Shaping a minibinder against a loop-rich face of flavodoxin

How do you grip a surface made mostly of loops, with greasy side chains right beside charged ones? That is the problem on this face of flavodoxin, a small electron carrier, here from Bacillota. The target offers Leu81, Leu82, Phe111, Ile113 and Met114 alongside Gln88, Lys91 and Lys112, so a binder has to cover hydrocarbon without stranding polar groups. All structures and binding effects here are computed, and none comes from a laboratory measurement.

Target sequence: MKIAIRYYSKTGNTKKLADAISKVTGVPAETVDQPLTEPVDILFLGSSVYAAGVDDAVKRFVTALNKENVKKVVNFSTAALLSSTYNQIKKLLEPKQILLAEQEFHCRGSFKIMHKGRPSEEDLKAVQEFARSITGSTAG

Starting binder, an 85-residue minibinder: NKKKKKKKEEEEEEEEFGYSITEEELQEYRNKMIDYLDEEDRKDFIYAWNNHVDKSESPYRKVKIIEALIVFFVDRHEEKQAAAQ

Predicted structure:
Amino acid sequence: MKIAIRYYSKTGNTKKLADAISKVTGVPAETVDQPLTEPVDILFLGSSVYAAGVDDAVKRFVTALNKENVKKVVNFSTAALLSSTYNQIKKLLEPKQILLAEQEFHCRGSFKIMHKGRPSEEDLKAVQEFARSITGSTAG
Amino acid sequence: NKKKKKKKEEEEEEEEFGYSITEEELQEYRNKMIDYLDEEDRKDFIYAWNNHVDKSESPYRKVKIIEALIVFFVDRHEEKQAAAQ
Repeated sequence: MKIAIRYYSKTGNTKKLADAISKVTGVPAETVDQPLTEPVDILFLGSSVYAAGVDDAVKRFVTALNKENVKKVVNFSTAALLSSTYNQIKKLLEPKQILLAEQEFHCRGSFKIMHKGRPSEEDLKAVQEFARSITGSTAG
Repeated sequence: NKKKKKKKEEEEEEEEFGYSITEEELQEYRNKMIDYLDEEDRKDFIYAWNNHVDKSESPYRKVKIIEALIVFFVDRHEEKQAAAQ
């Protein structure tokens, strides 16, 4: 099974989730400005929403994807007050006919005085458990 | 022209976005701000909330307004604290 992790993180909140997934999967977490260098079975795609929709960097990265280099995308995200990025990512992937997993991970992220300390240690453990369930790992 | 295009694009995104923010969450954010701000800023914040957040017709617009209010008033408060040192 080939896995890749790509994320966009303006404030570092989504990076914390990506790093936690990296520790469980053994795959380096890289930003979305790094293209995929080989086909993957699972792409963990991380994004964030603070005051606006997903960043243009995420949109540009998704534009370069095709069903021949990614079999399945698994979404993860942080947000201040808005919902997860799932529906935005789904909308971007639909014209490309790339499979988006129904399971996603989302949590709040620190935003000014709100959600201080999020993603928390508990959130990081939860995203790791999520990643294990996606990859079928029970060793952890 | 650009502003009109951007507004129309935001409205289309709003229709395609699912929202799940409860009234309890809204009040928690409001109360957190009230506790954080000094008396003068608190009065201005409550006025803005009552006239813009409470009167907004959609959850998406409420949240966007709330995020903007949080940024504005927190930044103003911190600038005042920095200037007082």

The binder meets the site mainly through helices 1, 2 and 4. Each candidate is built on the current lead and compared with it, and every change is in the binder.

The first candidate combines Y29N, Y36E and V71I, and its predicted engagement of the target wanes sharply. In the starting design, Tyr29 lies against the target's Leu81 and Met114 and hydrogen bonds to His115, Tyr36 covers target Ile113, and Val71 meets target Phe111 and Lys112. The variant has no reliable bound arrangement to inspect. Losing two aromatic rings from helix 2 is a plausible cause, though the changes cannot be separated.

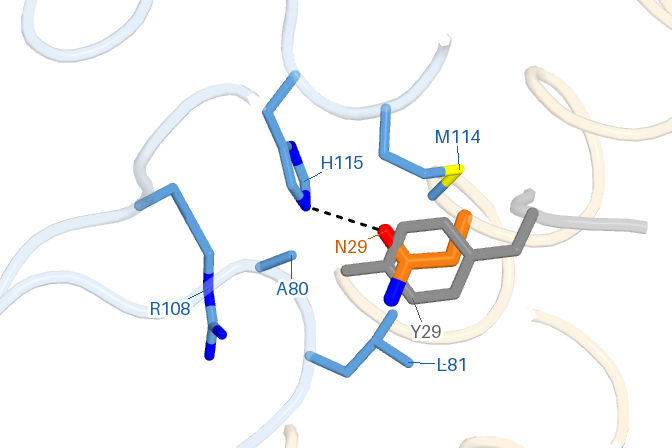
Y29N near target Leu81, Met114 and His115, with the old side chain gray, the new one orange and target residues blue. Each close-up shows one of several predicted models, with close polar atoms joined by dashes; the text goes by what most predictions agree on, which may be fewer bonds.

The combination of E16L, S20G and I21P is predicted to be favorable for binding. Leu16 gives up the glutamate's salt bridge to target Lys91, but rests against both Lys91 and Gln88 and makes a backbone-to-backbone hydrogen bond with the latter. In the following loop, Gly20 stays peripheral, while Pro21 settles onto target Leu81, which the isoleucine only grazed. A closer fit may explain the gain, and all three changes enter the lead.

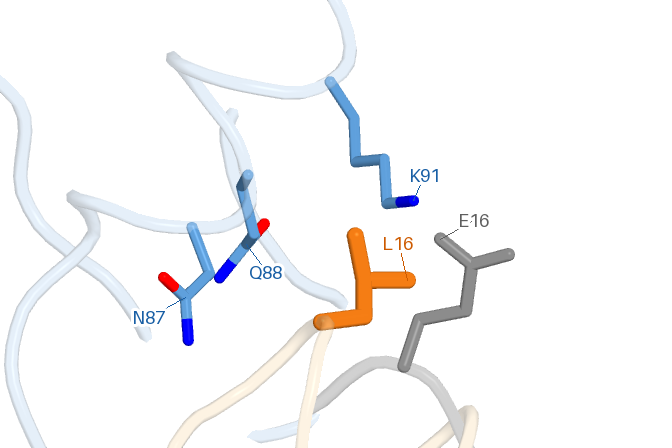
E16L beside target Asn87, Gln88 and Lys91.

The binder with F17N and V71D is expected to underperform the current lead by a wide margin. Phe17 sits against target Gly53 and Gln88, whereas Asn17 finds no lasting contact, and the backbone bond from neighboring Leu16 disappears. Asp71 still reaches target Phe111 and adds a salt bridge to Lys112. That bridge and new hydrogen bonds elsewhere apparently cannot offset replacing two hydrophobic side chains with polar ones.

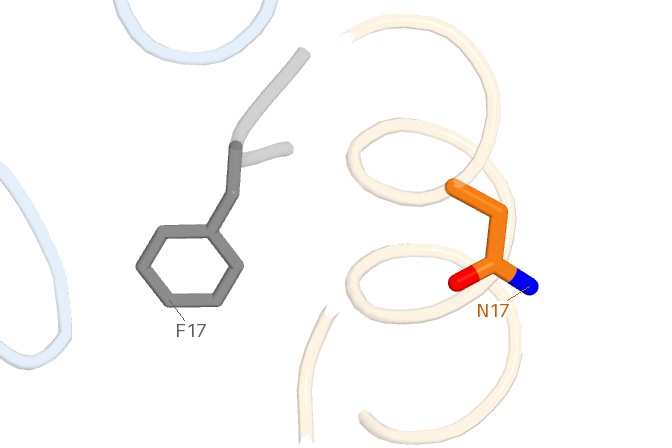
F17N, with the old binder laid onto the new pose and no target residue close enough to draw.

With E13M and K64A, the modelled complex seems more tightly bound. Met13 brushes target Leu82, where the glutamate had no stable contact. Ala64 makes less contact with target Ala51 than the lysine did, and binder Tyr60 leaves target Leu82. The contacts hardly explain the gain, although shedding two charges near a nonpolar patch might help. Both changes are carried forward.

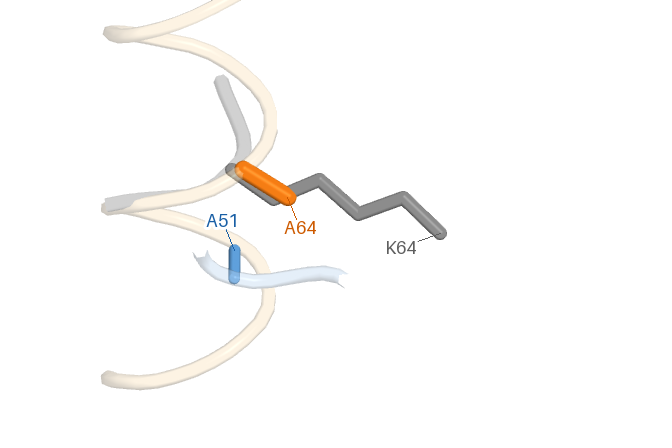
K64A next to target Ala51.

Predicted engagement intensifies with Y19P. Tyr19 leans on target Ser83 and hydrogen bonds to it through the backbone, while Pro19 only skims it. Binder Tyr29 also lets go of target His115. Since contacts are lost, the benefit may come from proline stiffening the loop in a suitable shape. The change joins the lead.

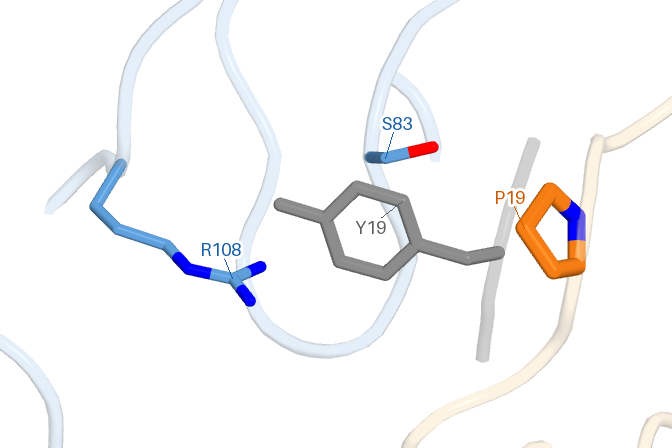
Y19P with target Ser83 and Arg108.

Together, E15Q, E67V and I70L are computed to be unfavorable for binding. Gln15 keeps the backbone hydrogen bond to target Asn87. Val67 still meets target Ala51, Leu81 and Phe111, but loses the glutamate's contact with Tyr50 and its hydrogen bond to the Ala51 backbone. Leu70 loses target Lys112, and binder Val71 slips off target Phe111. Helix 4 appears to fit less closely.

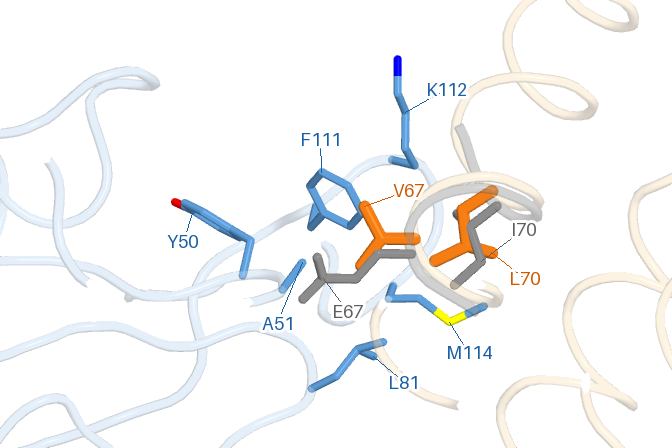
E67V and I70L among target Tyr50, Ala51, Leu81, Phe111, Lys112 and Met114.

The binder with K4E roughly matches the current lead in predicted binding. Neither side chain holds a contact with the target, which is probably why reversing this charge matters so little. The lead keeps Lys4.

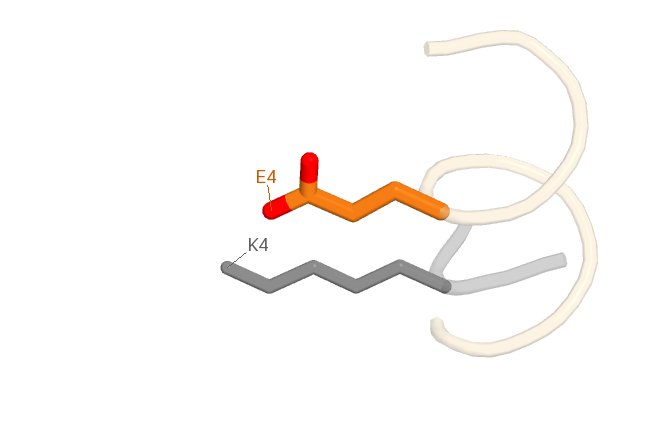
K4E, with no target residue near enough to show.

With Y29F and M33K, the modelled complex seems far more loosely bound. In the lead, Tyr29 covers target Leu81 and Met114, and Met33 covers target Ile113 and Met114. No convincing bound structure emerges for the variant. Phenylalanine keeps the ring, so a lysine charge against that greasy patch is the likelier culprit, but the missing hydroxyl could contribute.

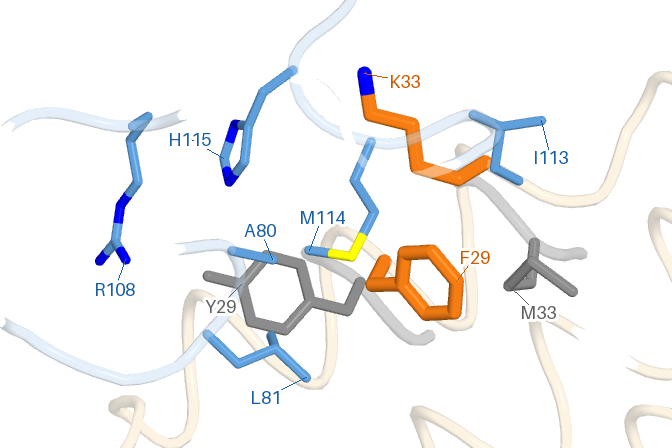
Y29F and M33K facing target Leu81, Ile113, Met114 and His115.

Engagement by the F17L, V63I and I70T variant is predicted to fall steeply. In the current lead, Phe17 spans target Val49, Ala51, Gly53, Leu82 and Gln88, and Leu17 retains only Leu82. Ile63 adds a contact with target Ala51, but Thr70 loses Met114. Leucine may be too small to replace the ring, with the polar threonine possibly adding to the cost.

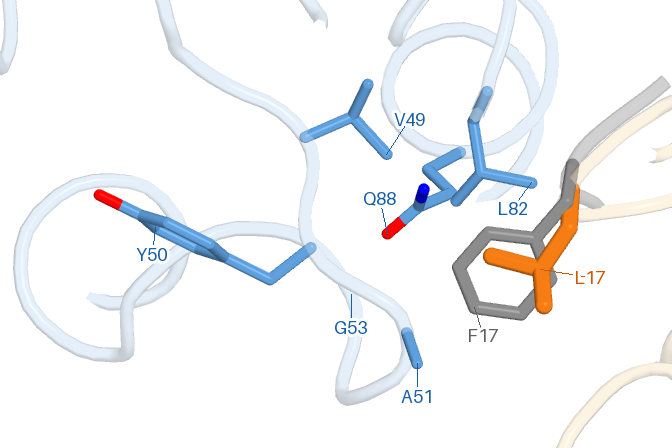
F17L amid target Val49, Ala51, Gly53, Leu82 and Gln88.

The set E14K, F17N and V71A comes out unfavorable for predicted binding. Position 14 stays off the target either way. Asn17 touches target Leu82 and hydrogen bonds to Gln88, but leaves the rest of the ring's site uncovered. Ala71 loses target Phe111 and scarcely reaches Lys112. Reduced nonpolar burial at both positions is a reasonable explanation.

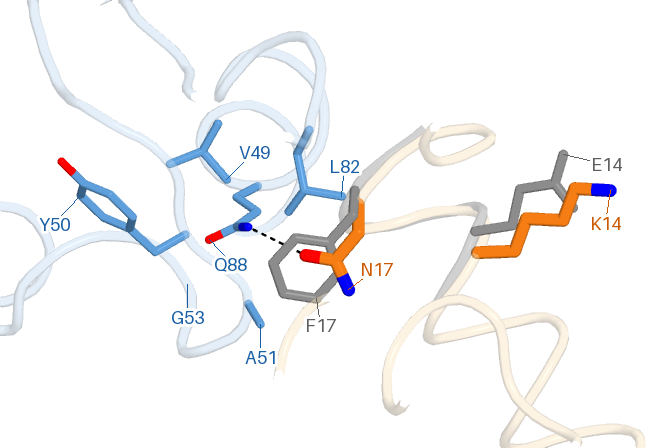
F17N and E14K, with target Val49, Ala51, Gly53, Leu82 and Gln88.

The binder with P59M is expected to bind about as well as the current lead. Neither residue engages the target, and the shifts elsewhere, mostly around target Leu81, seem to make little net difference. Pro59 stays.

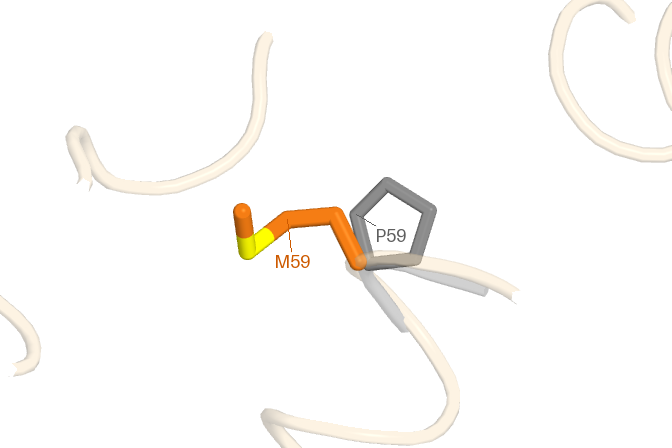
P59M, with no target residue within drawing range.

With L16N, F17V and A64M, the computed complex seems much looser. Asn16 only brushes target Gln88 and Lys91, where leucine rested firmly, and Val17 keeps just glancing contacts with target Ser83 and Gln88. Met64 gains contact with target Ala51, which apparently does not make up for the weakened grip of helix 1.

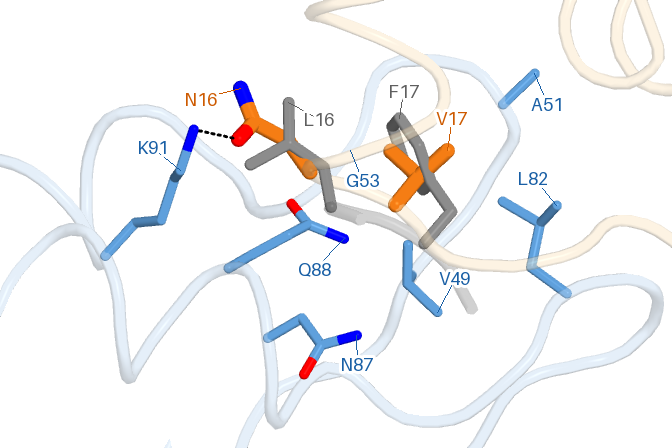
F17V and L16N near target Val49, Ala51, Leu82, Gln88 and Lys91.

Predicted engagement by the L16E, E67Y and D75P variant persists essentially unchanged. Glu16 restores the salt bridge to target Lys91, while Pro75 gives up the aspartate's bridge to target Lys112. Tyr67 covers the same target residues as the glutamate, without its hydrogen bond to Ala51. Either these features are dispensable or gains and losses cancel. The lead stays as it is.

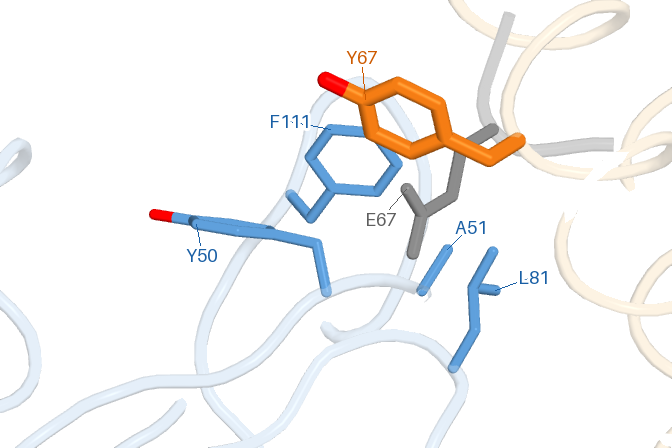
E67Y against target Tyr50, Ala51, Leu81 and Phe111.

Combining F17Q, K32D and V63I is predicted to be strongly unfavorable. Gln17 hydrogen bonds to the backbone of target Ala51, but of the ring's packing it retains only Leu82. Asp32, shorter than lysine, keeps target Met114 and loses Ile113. Ile63 meets the same target leucines as valine. Once more, a hydrogen bond seems a poor trade for nonpolar coverage.

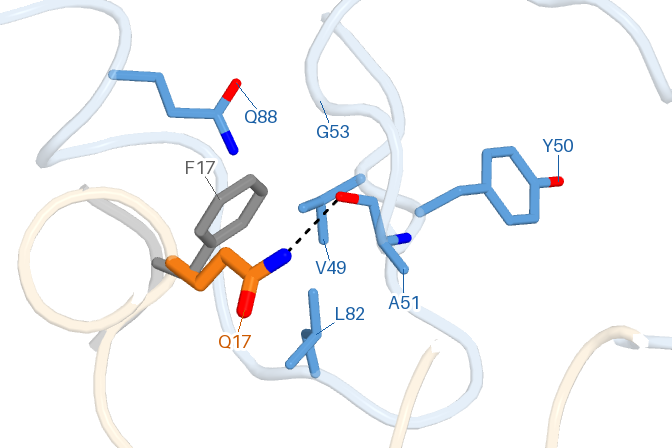
F17Q among target Val49, Ala51, Gly53, Leu82 and Gln88.

The binder with V71D alone underperforms the current lead in the prediction. Valine nestles against target Phe111 and Lys112. Aspartate still touches Phe111, but swaps the packing on Lys112 for a salt bridge. Stripping water from a carboxylate beside an aromatic ring probably costs more than the ion pair returns.

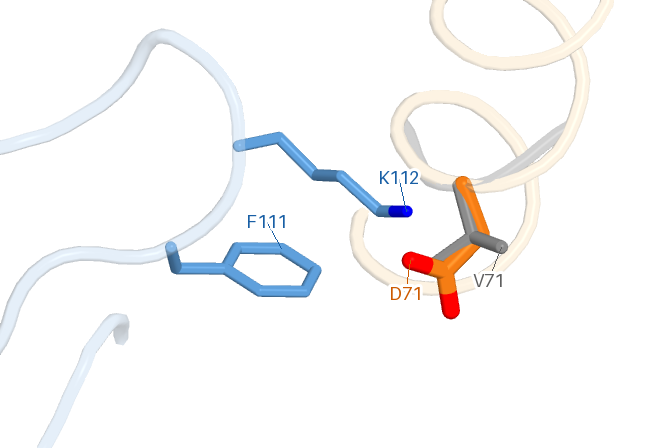
V71D beside target Phe111 and Lys112.

With E15K, the modelled complex seems about as tightly bound. The hydrogen bond to target Asn87 comes from the binder's backbone and survives, which would explain the indifference to charge. Glu15 is retained.

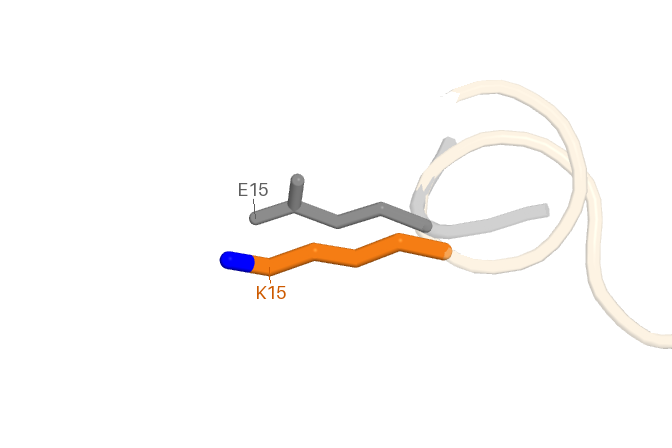
E15K, shown with no target residue close enough to include.

Predicted engagement wanes with V63G and A64L. Val63 rests on target Leu81 and Leu82, which glycine can scarcely reach, although Leu64 picks up target Ala51 and Leu82. The likely costs are a gap over Leu81 and a helix made less stable by glycine.

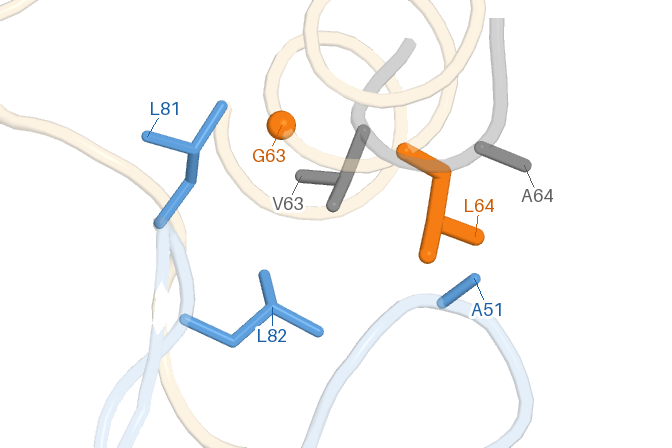
V63G and A64L opposite target Ala51, Leu81 and Leu82.

The pair V63Y and A64Y is expected to be unfavorable for binding. Tyr63 keeps target Leu82 but loses Leu81, as does binder Glu67, while Tyr64 lies on target Ala51. Two bulky rings may keep helix 4 from seating closely.

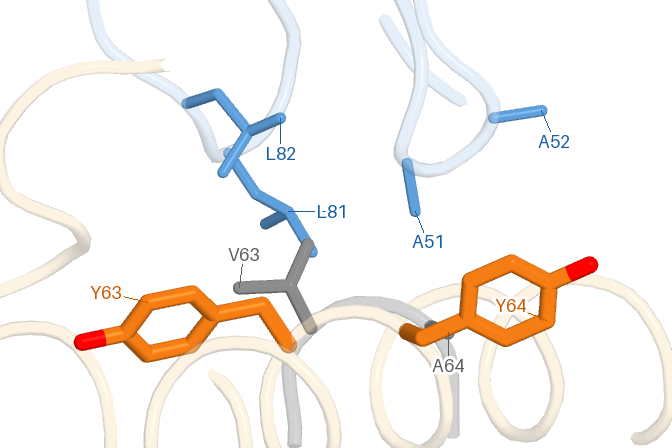
V63Y and A64Y with target Ala51, Ala52, Leu81 and Leu82.

The best design overall is the lead established by Y19P, carrying E13M, E16L, Y19P, S20G, I21P and K64A. It is predicted to bind far better than the starting design, with a confidently modelled interface.

Final binder: NKKKKKKKEEEEMEELFGPGPTEEELQEYRNKMIDYLDEEDRKDFIYAWNNHVDKSESPYRKVAIIEALIVFFVDRHEEKQAAAQ

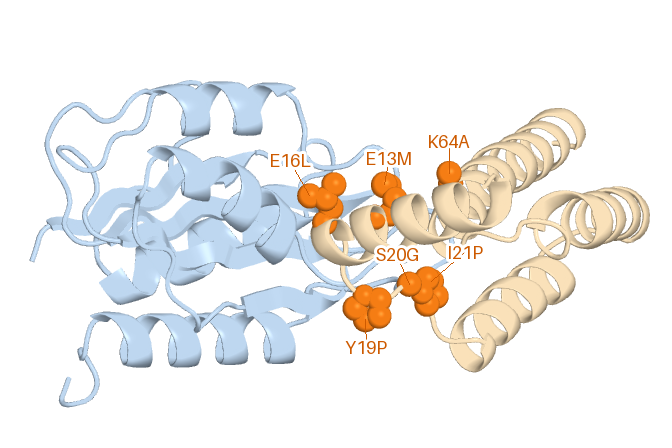
The whole final complex, with the target pale blue, the binder pale orange and side chains that differ from the start as orange spheres.

So what does this target want? The predictions favor broad nonpolar coverage. Keep the binder's Phe17 across target Val49, Ala51, Gly53, Leu82 and Gln88, since every candidate replacing it fares worse, albeit always with other changes. On helix 2, keep the large Tyr29, Met33 and Tyr36 and the long Lys32 over the target's Leu81, Ile113 and Met114. On helix 4, the favored side chains are compact and hydrophobic: Val63 and Ile66 against the target's leucine pair, and Ile70, Val71 and Val74 along its Phe111 to Met114 stretch.

The predictions also favor proline at binder position 19 and, less certainly, the Gly20 and Pro21 loop and a small residue at 64. Position 67 seems to suit a side chain long enough to reach target Tyr50, and 16 can take leucine or glutamate, while 4, 15 and 59 tolerate the changes tried. Avoid glycine or a bulky ring at 63, small or newly charged residues on the contact face of helix 2, and giving up packing for a salt bridge at 71.